# Antibody Fv variants against a Pseudoalteromonas UPF0033 protein

The target is a UPF0033 domain-containing protein from Pseudoalteromonas.

Target sequence: MSLFKTKNEEPKVIDLRGYQCPQLFVQFKWQLKSMCVGRIRFIYSDAQDISDVKRYLCGHSYHHACLNEGTFNYIEVHVTDV

Starting Fv, numbered sequentially along each chain: VH: QVQLQESGPGLVKPSETLSLTCTVSGFSVSSYFLHWVRQAPGKGLEWLGVILGSGPPFYNTPFTSRLTISVDTSKNQFSLKLSSVTAADTAVYYCARFTDEHEYHWGQGTLVTVSS VL: EIVLTQSPDFQSVTPKEKVTITCRASQSILKSLHWYQQKPDQSPKLLIKHASTLLSGIPSRFSGSGSGTDFTLTINSLEAEDAATYYCQQQLGLPLTFGQGTKLEIK

Folding the sequences together gives this model.
């Protein structure tokens, strides 16, 4: 089942809390570039520096939103065709 | 046509640095995640690390202190350096591109022997 | 790190028999599991990607199934040319990992 098939129902969830810089950023880019079309929700903690992630998303014009649910922070990214 | 080809010395002395280059064609070395994998004689495949363009590499945990992966965009190449080698580093070394819609590509592999 | 454990490590089989190789992941990898065939002195060859998608040019006797943690590679009617070592690989997350391999030999 490809991620393309799941984009309309639920996002792929990736927990970045196990990584430190610069490995966090490489893992993020791996996930982003492995997806053809769909939604990815990245979980991170307040202790992690995600400025490179946000800069990359803005610099490459990815539609994304930062979400907060209690003690969890997320960035949800919409990967579009092209 | 997408191709990857490893090159470098086949023999390295213990304690020295193993240095390999992968020359790619059919695509820009900066556009894809590019991987190094090795296989000791008679053993399984061992993933070493990955790099994308000028970004930081991701190294497998046992190699973080000895491994350097870098890209030379002008030559369309990426390279591996493994310092302080021992006989345990004797292996066939492969470069590879795994992230693709329909194709995964491996080099032919090059045997590097660590011996006095 | 996601550990992949293959079973069996080795199998000697008679031509035309059905062969089943399993790969078990230490945590869910969804369908991000790929199967490779490697013959002596050759680079690994991708047979199946995303657990069940057979690559172009691979004989239909090969099939894959599974999702989550439990995956299976099946060869429905073994041929002599299928004698090789088979590896599973996960690509859900870095570091990428391989199973330890399953060697098939012909009786």
């Amino acid at each position: 089942m490809s991620l393309f098939k799941t984009k309309n129902e639920e996002p792929k969830v990736i927990d970045l809390r196990g990584y430190q810089c610069p490995q966090l950023f490489v893992q993020f880019k791996w996930q982003l570039k492995s997806m053809c079309v769909g939604r990815i929700r990245f979980i991170y903690s307040d202790a992690q520096d995600i400025s490179d992630v946000k800069r990359y998303l803005c610099g490459h014009s990815y539609h994304h939103a930062c979400l907060n649910e209690g003690t969890f922070n997320y960035i949800e990214v919409h990967v579009t065709d092209v | 046509q997408v191709q990857l080809q490893e090159s470098g010395p086949g023999l390295v002395k213990p304690s020295e640095t193993l240095s390999l280059t992968c020359t790619v064609s059919g695509f820009s070395v900066s556009s894809y995640f590019l991987h190094w994998v090795r296989q000791a004689p008679g053993k399984g495949l061992e993933w070493l690390g990955v790099i994308l363009g000028s970004g930081p590499p991701f190294y497998n945990t046992p190699f973080t202190s000895r491994l350097t992966i870098s890209v030379d965009t002008s030559k369309n190449q990426f390279s591996l350096k493994l310092s302080s080698v021992t006989a345990a580093d004797t292996a066939v070394y492969y470069c590879a591109r795994f992230t693709d819609e329909h194709e995964y590509h491996w080099g032919q592999g090059t045997l590097v022997t660590v011996s006095s | 790190e996601i550990v992949l454990t293959q079973s069996p490590d080795f199998q000697s089989v008679t031509p035309k028999e059905k062969v089943t190789i399993t790969c078990r992941a230490s945590q869910s990898i969804l369908k991000s599991l790929h199967w490779y065939q490697q013959k002596p002195d050759q680079s690994p060859k991708l047979l199946i990607k995303h657990a069940s998608t057979l690559l172009s040019g691979i004989p239909s006797r090969f099939s894959g199934s599974g999702s989550g943690t439990d995956f299976t590679l099946t060869i429905n009617s073994l041929e002599a040319e299928d004698a090789a070592t088979y590896y599973c690989q996960q690509q859900l997350g870095l570091p990428l990992t391989f199973g330890q391999g399953t060697k098939l030999e012909i009786k």

All the structures and binding outcomes here come from computation, and none has been measured.

## Light position 94 and the heavy CDR2 loop

The first design puts alanine in place of light Leu94, in CDR3, and ranks far lower than the starting Fv. The leucine lies against target Val26, Gln27 and Trp30, while its backbone hydrogen bonds to target Tyr19 and Gln27. The alanine variant yields no reliable model of the complex, so its contacts can't be read. Most likely a methyl group is too small to cover the stretch of helix that leucine covers. The starting Fv remains the running best.

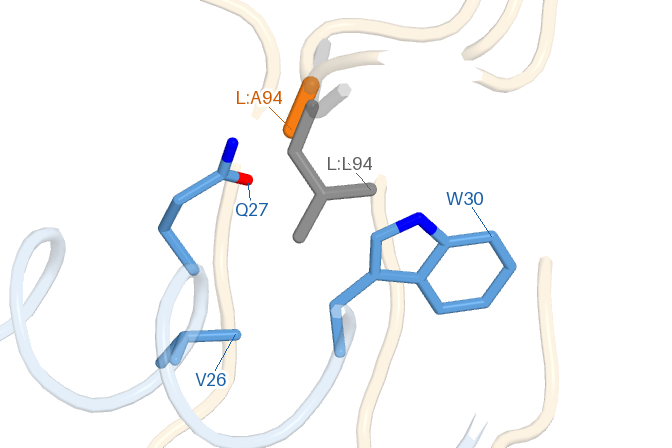
Alanine in place of light Leu94, overlaid on the earlier design's pose, with the old side chain in gray, the new one in orange, and target Val26, Gln27 and Trp30 in blue. Here and below, any dashes link polar atoms that lie close in one sampled model; the description keeps to bonds found in a majority of the models.

Leucine in place of heavy Tyr59, in CDR2, leaves the ranking about where it was. Either side chain only grazes target Gln23, so there seems to be little at stake here. Heavy Pro56 also loses its contact with target Val26, at no evident cost. The tyrosine stays.

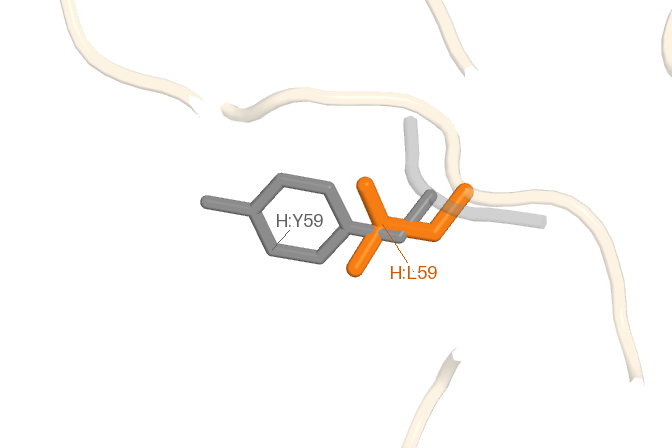
Leucine in place of heavy Tyr59, with no target residue near enough to be drawn.

With tyrosine in place of heavy Leu52, in the same loop, the design ranks roughly level with the running best. Leucine rests against target Lys33. Tyrosine keeps that contact, adds a hydrogen bond to the same lysine and reaches target Lys29 as well. Extra contacts need not pay, perhaps because lysines are flexible and a hydrogen bond to one largely replaces a bond to water. The mutation is not carried forward.

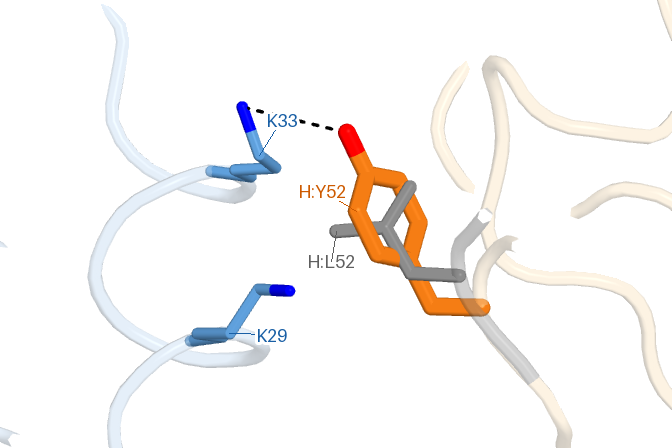
Tyrosine in place of heavy Leu52, beside target Lys29 and Lys33.

## Light CDR3 and heavy CDR2 on the target's strand and helix

Next comes tyrosine in place of light Leu92, in CDR3, which is predicted to stabilize the complex. The leucine engages the target only through a backbone hydrogen bond to Gln31. Tyrosine keeps this and extends to a target strand, lying against Lys12 and Ile14 and hydrogen bonding to the backbone of Val13. Its own backbone now bonds to target Lys12 too, and elsewhere heavy Glu101 comes into contact with target Cys36.

Tyrosine plausibly suits this spot because its ring can cover nonpolar side-chain atoms while its hydroxyl meets the polar backbone of the strand. This design becomes the running best.

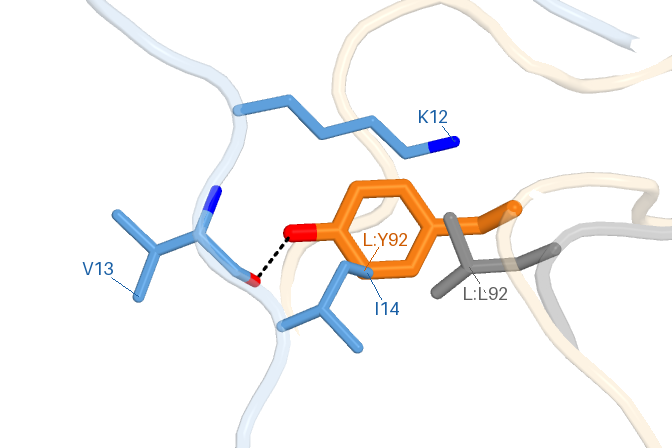
Tyrosine in place of light Leu92, with target Lys12, Val13 and Ile14.

Threonine in place of heavy Phe58, in CDR2, ranks far lower. The phenyl ring sits against target Tyr19, Gln23 and Val26, where a loop adjoins the helix. With threonine, the Fv cannot be placed on the target with any confidence. A short, partly polar side chain presumably cannot stand in for that broad nonpolar face, and Phe58 is retained.

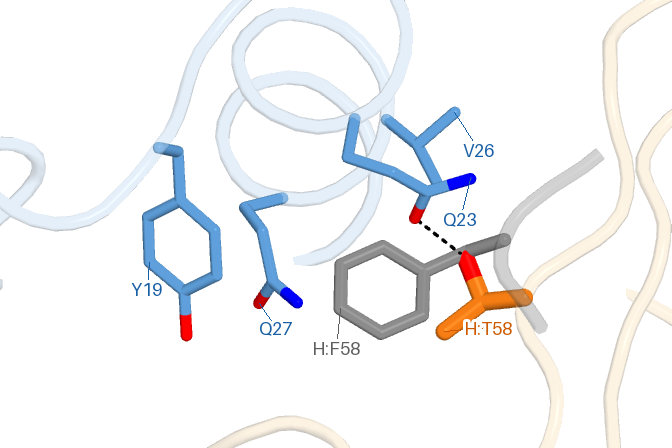
Threonine in place of heavy Phe58, with target Tyr19, Gln23, Val26 and Gln27.

A design with isoleucine in place of light Gln91, in CDR3, ranks higher than the running best. Going into this design, the glutamine leans on target Trp30 but lacks the backbone hydrogen bond to it seen in the starting Fv. With isoleucine that bond is present and the packing contact is gone.

The contacts explain this only in part, since glutamine can support the same bond. One possibility is that a beta-branched residue holds the backbone more firmly in a suitable shape. Light Ile91 joins Tyr92 in the running best.

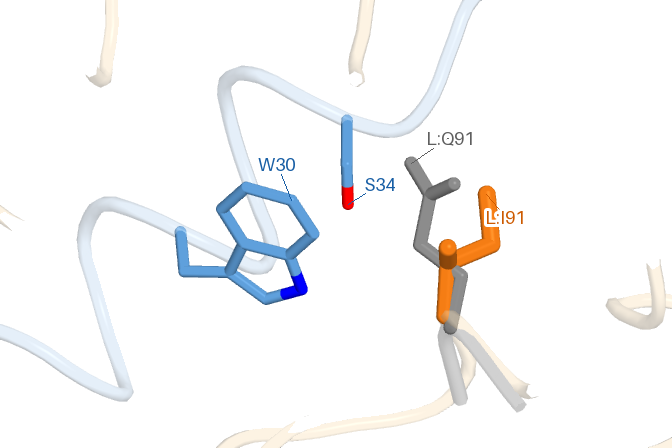
Isoleucine in place of light Gln91, near target Trp30 and Ser34.

Histidine in place of heavy Leu52 makes no real difference to the ranking. Where leucine touches target Lys33, histidine lies along both Lys29 and Lys33 and hydrogen bonds to Lys29. As with tyrosine, a polar ring finds more to do among these lysines without any predicted benefit, so leucine stays.

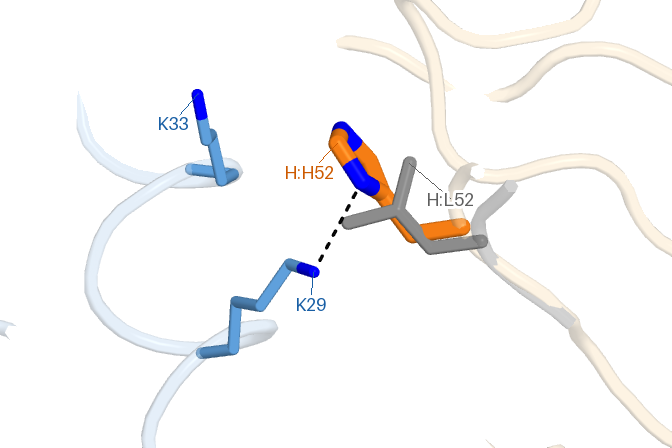
Histidine in place of heavy Leu52, beside target Lys29 and Lys33.

Isoleucine in place of light Gly93, in CDR3, is predicted to stabilize the complex greatly. Glycine, having no side chain, only skims target Gln27, Trp30 and Gln31, whereas isoleucine settles against Gln27. That is a modest change in contacts for so large a gain. Isoleucine may be filling space left empty at the interface, and replacing glycine may also stiffen the loop so that it gives up less freedom on binding. The running best now carries light Ile91, Tyr92 and Ile93.

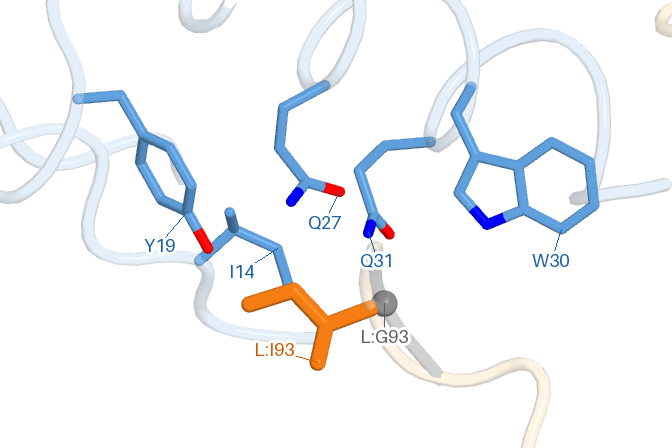
Isoleucine in place of light Gly93, among target Ile14, Tyr19, Gln27, Trp30 and Gln31.

With asparagine in place of heavy Phe58, the design ranks far lower. Asparagine hydrogen bonds to target Gln23 but gives up the ring's packing against Tyr19, Gln23 and Val26. The backbone hydrogen bond from light Leu94 to target Tyr19 disappears too. Together with the threonine result, this suggests that the site needs a large nonpolar surface, for which a new hydrogen bond is poor compensation. The running best is unchanged.

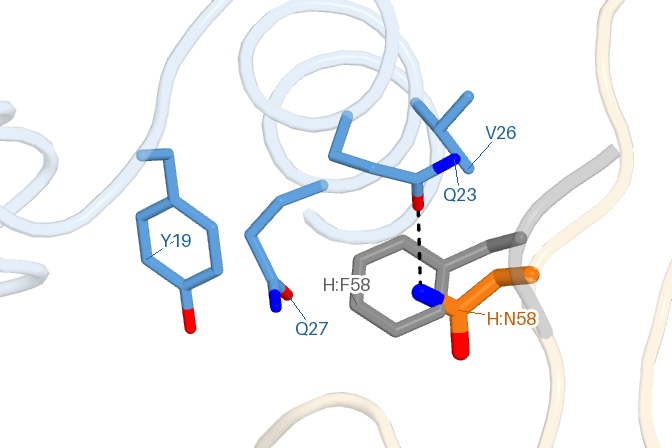
Asparagine in place of heavy Phe58, with target Tyr19, Gln23, Val26 and Gln27.

## The target strand around Lys12

Arginine in place of light Tyr92 is predicted to destabilize the complex severely. It preserves the hydrogen bonds to target Gln31 and the Val13 backbone, but loses the packing against target Lys12 and Ile14 and the backbone bond to Lys12. It also brings a positive charge close to that lysine, and light Ile93 loses its contact with target Gln27. Repulsion on top of lost packing is the likely cause, and the mutation is dropped.

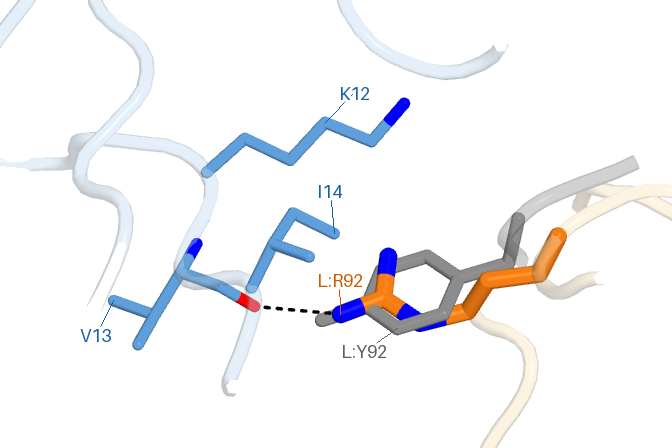
Arginine in place of light Tyr92, with target Lys12, Val13 and Ile14.

Glutamate in place of light Tyr92 ranks lower than the running best, though by less than arginine does. It forms a salt bridge with target Lys12 and keeps the backbone bond to Gln31. Gone are the packing against target Lys12 and Ile14, the backbone bond to Lys12 and the bond to Val13. Charge appears to matter here, but even a complementary charge seems worth less than tyrosine's fit along the strand. Tyr92 stays.

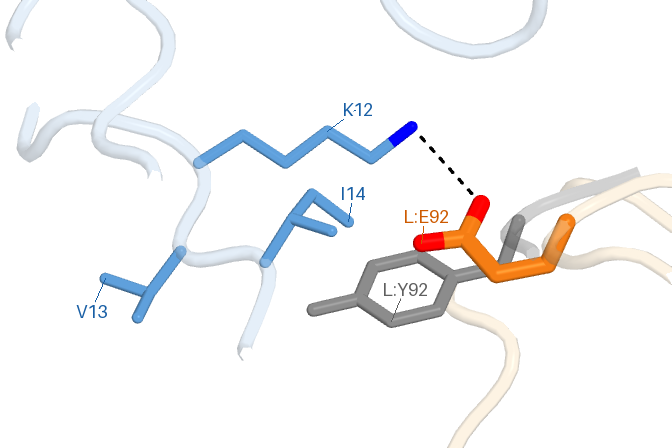
Glutamate in place of light Tyr92, with target Lys12, Val13 and Ile14.

## Heavy CDR2 along the target helix

Valine in place of heavy Pro56 comes out about even with the running best. Both are small and nonpolar, and both touch target Pro22 and Val26, which probably makes them interchangeable here. Elsewhere, heavy Leu52 picks up target Phe25 and Val26, light Ile91 comes to rest on target Trp30, and light Tyr92 slips off target Ile14. These shifts bring no net change, and proline is kept.

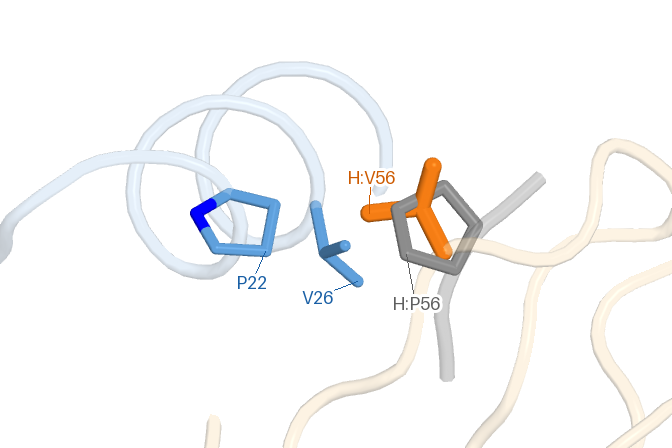
Valine in place of heavy Pro56, beside target Pro22 and Val26.

Putting alanine in place of heavy Leu52 is predicted to destabilize the complex. Alanine no longer reaches target Lys33 and only brushes Lys29. Light Tyr92 also loses target Ile14, although the previous design tolerates that loss. Leucine, tyrosine and histidine all reach Lys33 and rank alike, so the position seems to need enough bulk to lie against that lysine's hydrocarbon stem. Leu52 remains.

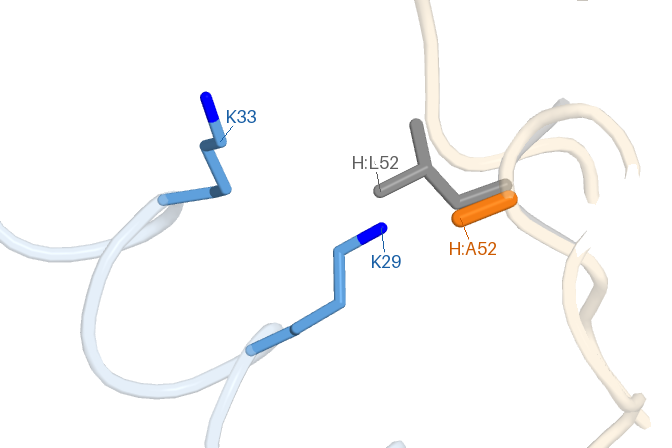
Alanine in place of heavy Leu52, with target Lys29 and Lys33.

## The pocket around target Trp30

Tryptophan in place of light Leu96, in CDR3, sends the design far lower in the ranking. Both side chains touch target Trp30, so the explanation probably lies with the neighbors. Heavy His35 loses its contact with Trp30, light Ile91 loses its backbone bond to it, and heavy Phe33 parts from target Lys29. Light Ile93 does gain a contact with target Ile14, but the overall picture suggests a bulky ring prying open a pocket that leucine already fits. The running best keeps leucine.

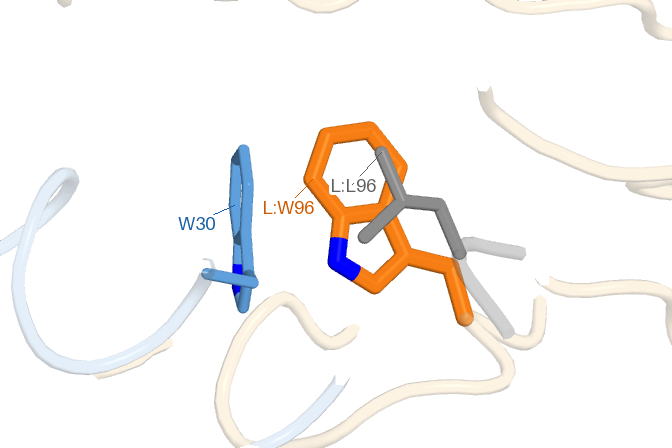
Tryptophan in place of light Leu96, next to target Trp30.

Tyrosine in place of heavy Thr99, in CDR3, is predicted to destabilize the complex by a wide margin. Threonine sits against target Trp30, while tyrosine loses that contact and meets target Ser34 instead. The larger side chain likely has no room beside the tryptophan and must point elsewhere. It is not adopted.

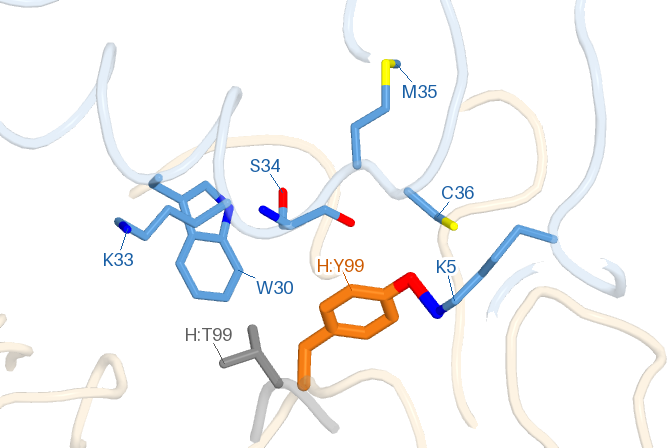
Tyrosine in place of heavy Thr99, with target Lys5, Trp30, Lys33, Ser34, Met35 and Cys36.

## The interface as a whole

The best design overall has isoleucine in place of light Gln91, tyrosine in place of light Leu92 and isoleucine in place of light Gly93, with the heavy chain unchanged. It ranks far higher than the starting Fv, and its interface is predicted with confidence.

Final Fv: VH: QVQLQESGPGLVKPSETLSLTCTVSGFSVSSYFLHWVRQAPGKGLEWLGVILGSGPPFYNTPFTSRLTISVDTSKNQFSLKLSSVTAADTAVYYCARFTDEHEYHWGQGTLVTVSS VL: EIVLTQSPDFQSVTPKEKVTITCRASQSILKSLHWYQQKPDQSPKLLIKHASTLLSGIPSRFSGSGSGTDFTLTINSLEAEDAATYYCQQIYILPLTFGQGTKLEIK

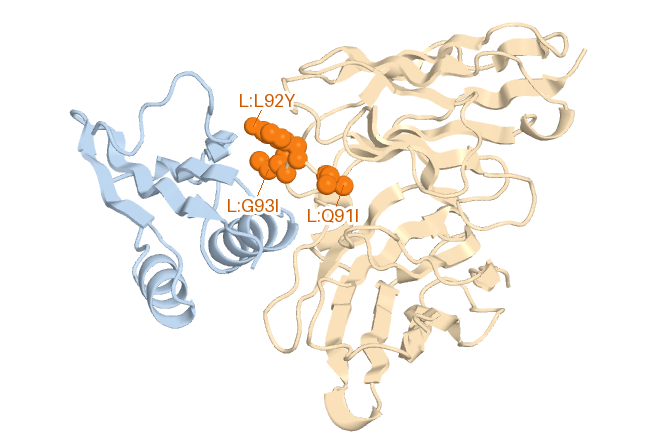
The whole final complex, with the target in pale blue, the Fv in pale orange and the side chains that differ from the start as orange spheres.

The predictions favor a binder that surrounds target Trp30 without crowding it. Heavy Phe33, His35 and Thr99 and light Leu94 and Leu96 line that pocket, and light Ile91 adds a backbone hydrogen bond. Light 94 appears to need leucine's nonpolar bulk, while light 96 and heavy 99 do much better with leucine and threonine than with the large aromatics tried there.

Beyond the pocket, they favor isoleucine at light 93 against target Gln27, tyrosine at light 92 along the target strand from Lys12 to Ile14, and phenylalanine at heavy 58 over target Tyr19, Gln23 and Val26. Heavy 52 accepts varied side chains long enough to reach target Lys33, and heavy 56 and 59 tolerate the nonpolar replacements tried.

They weigh against shrinking light 94, heavy 58 or heavy 52, leaving glycine at light 93, and placing a charge at light 92, especially a positive one. On this surface, close packing is predicted to be worth more than a hydrogen bond or salt bridge gained at its expense.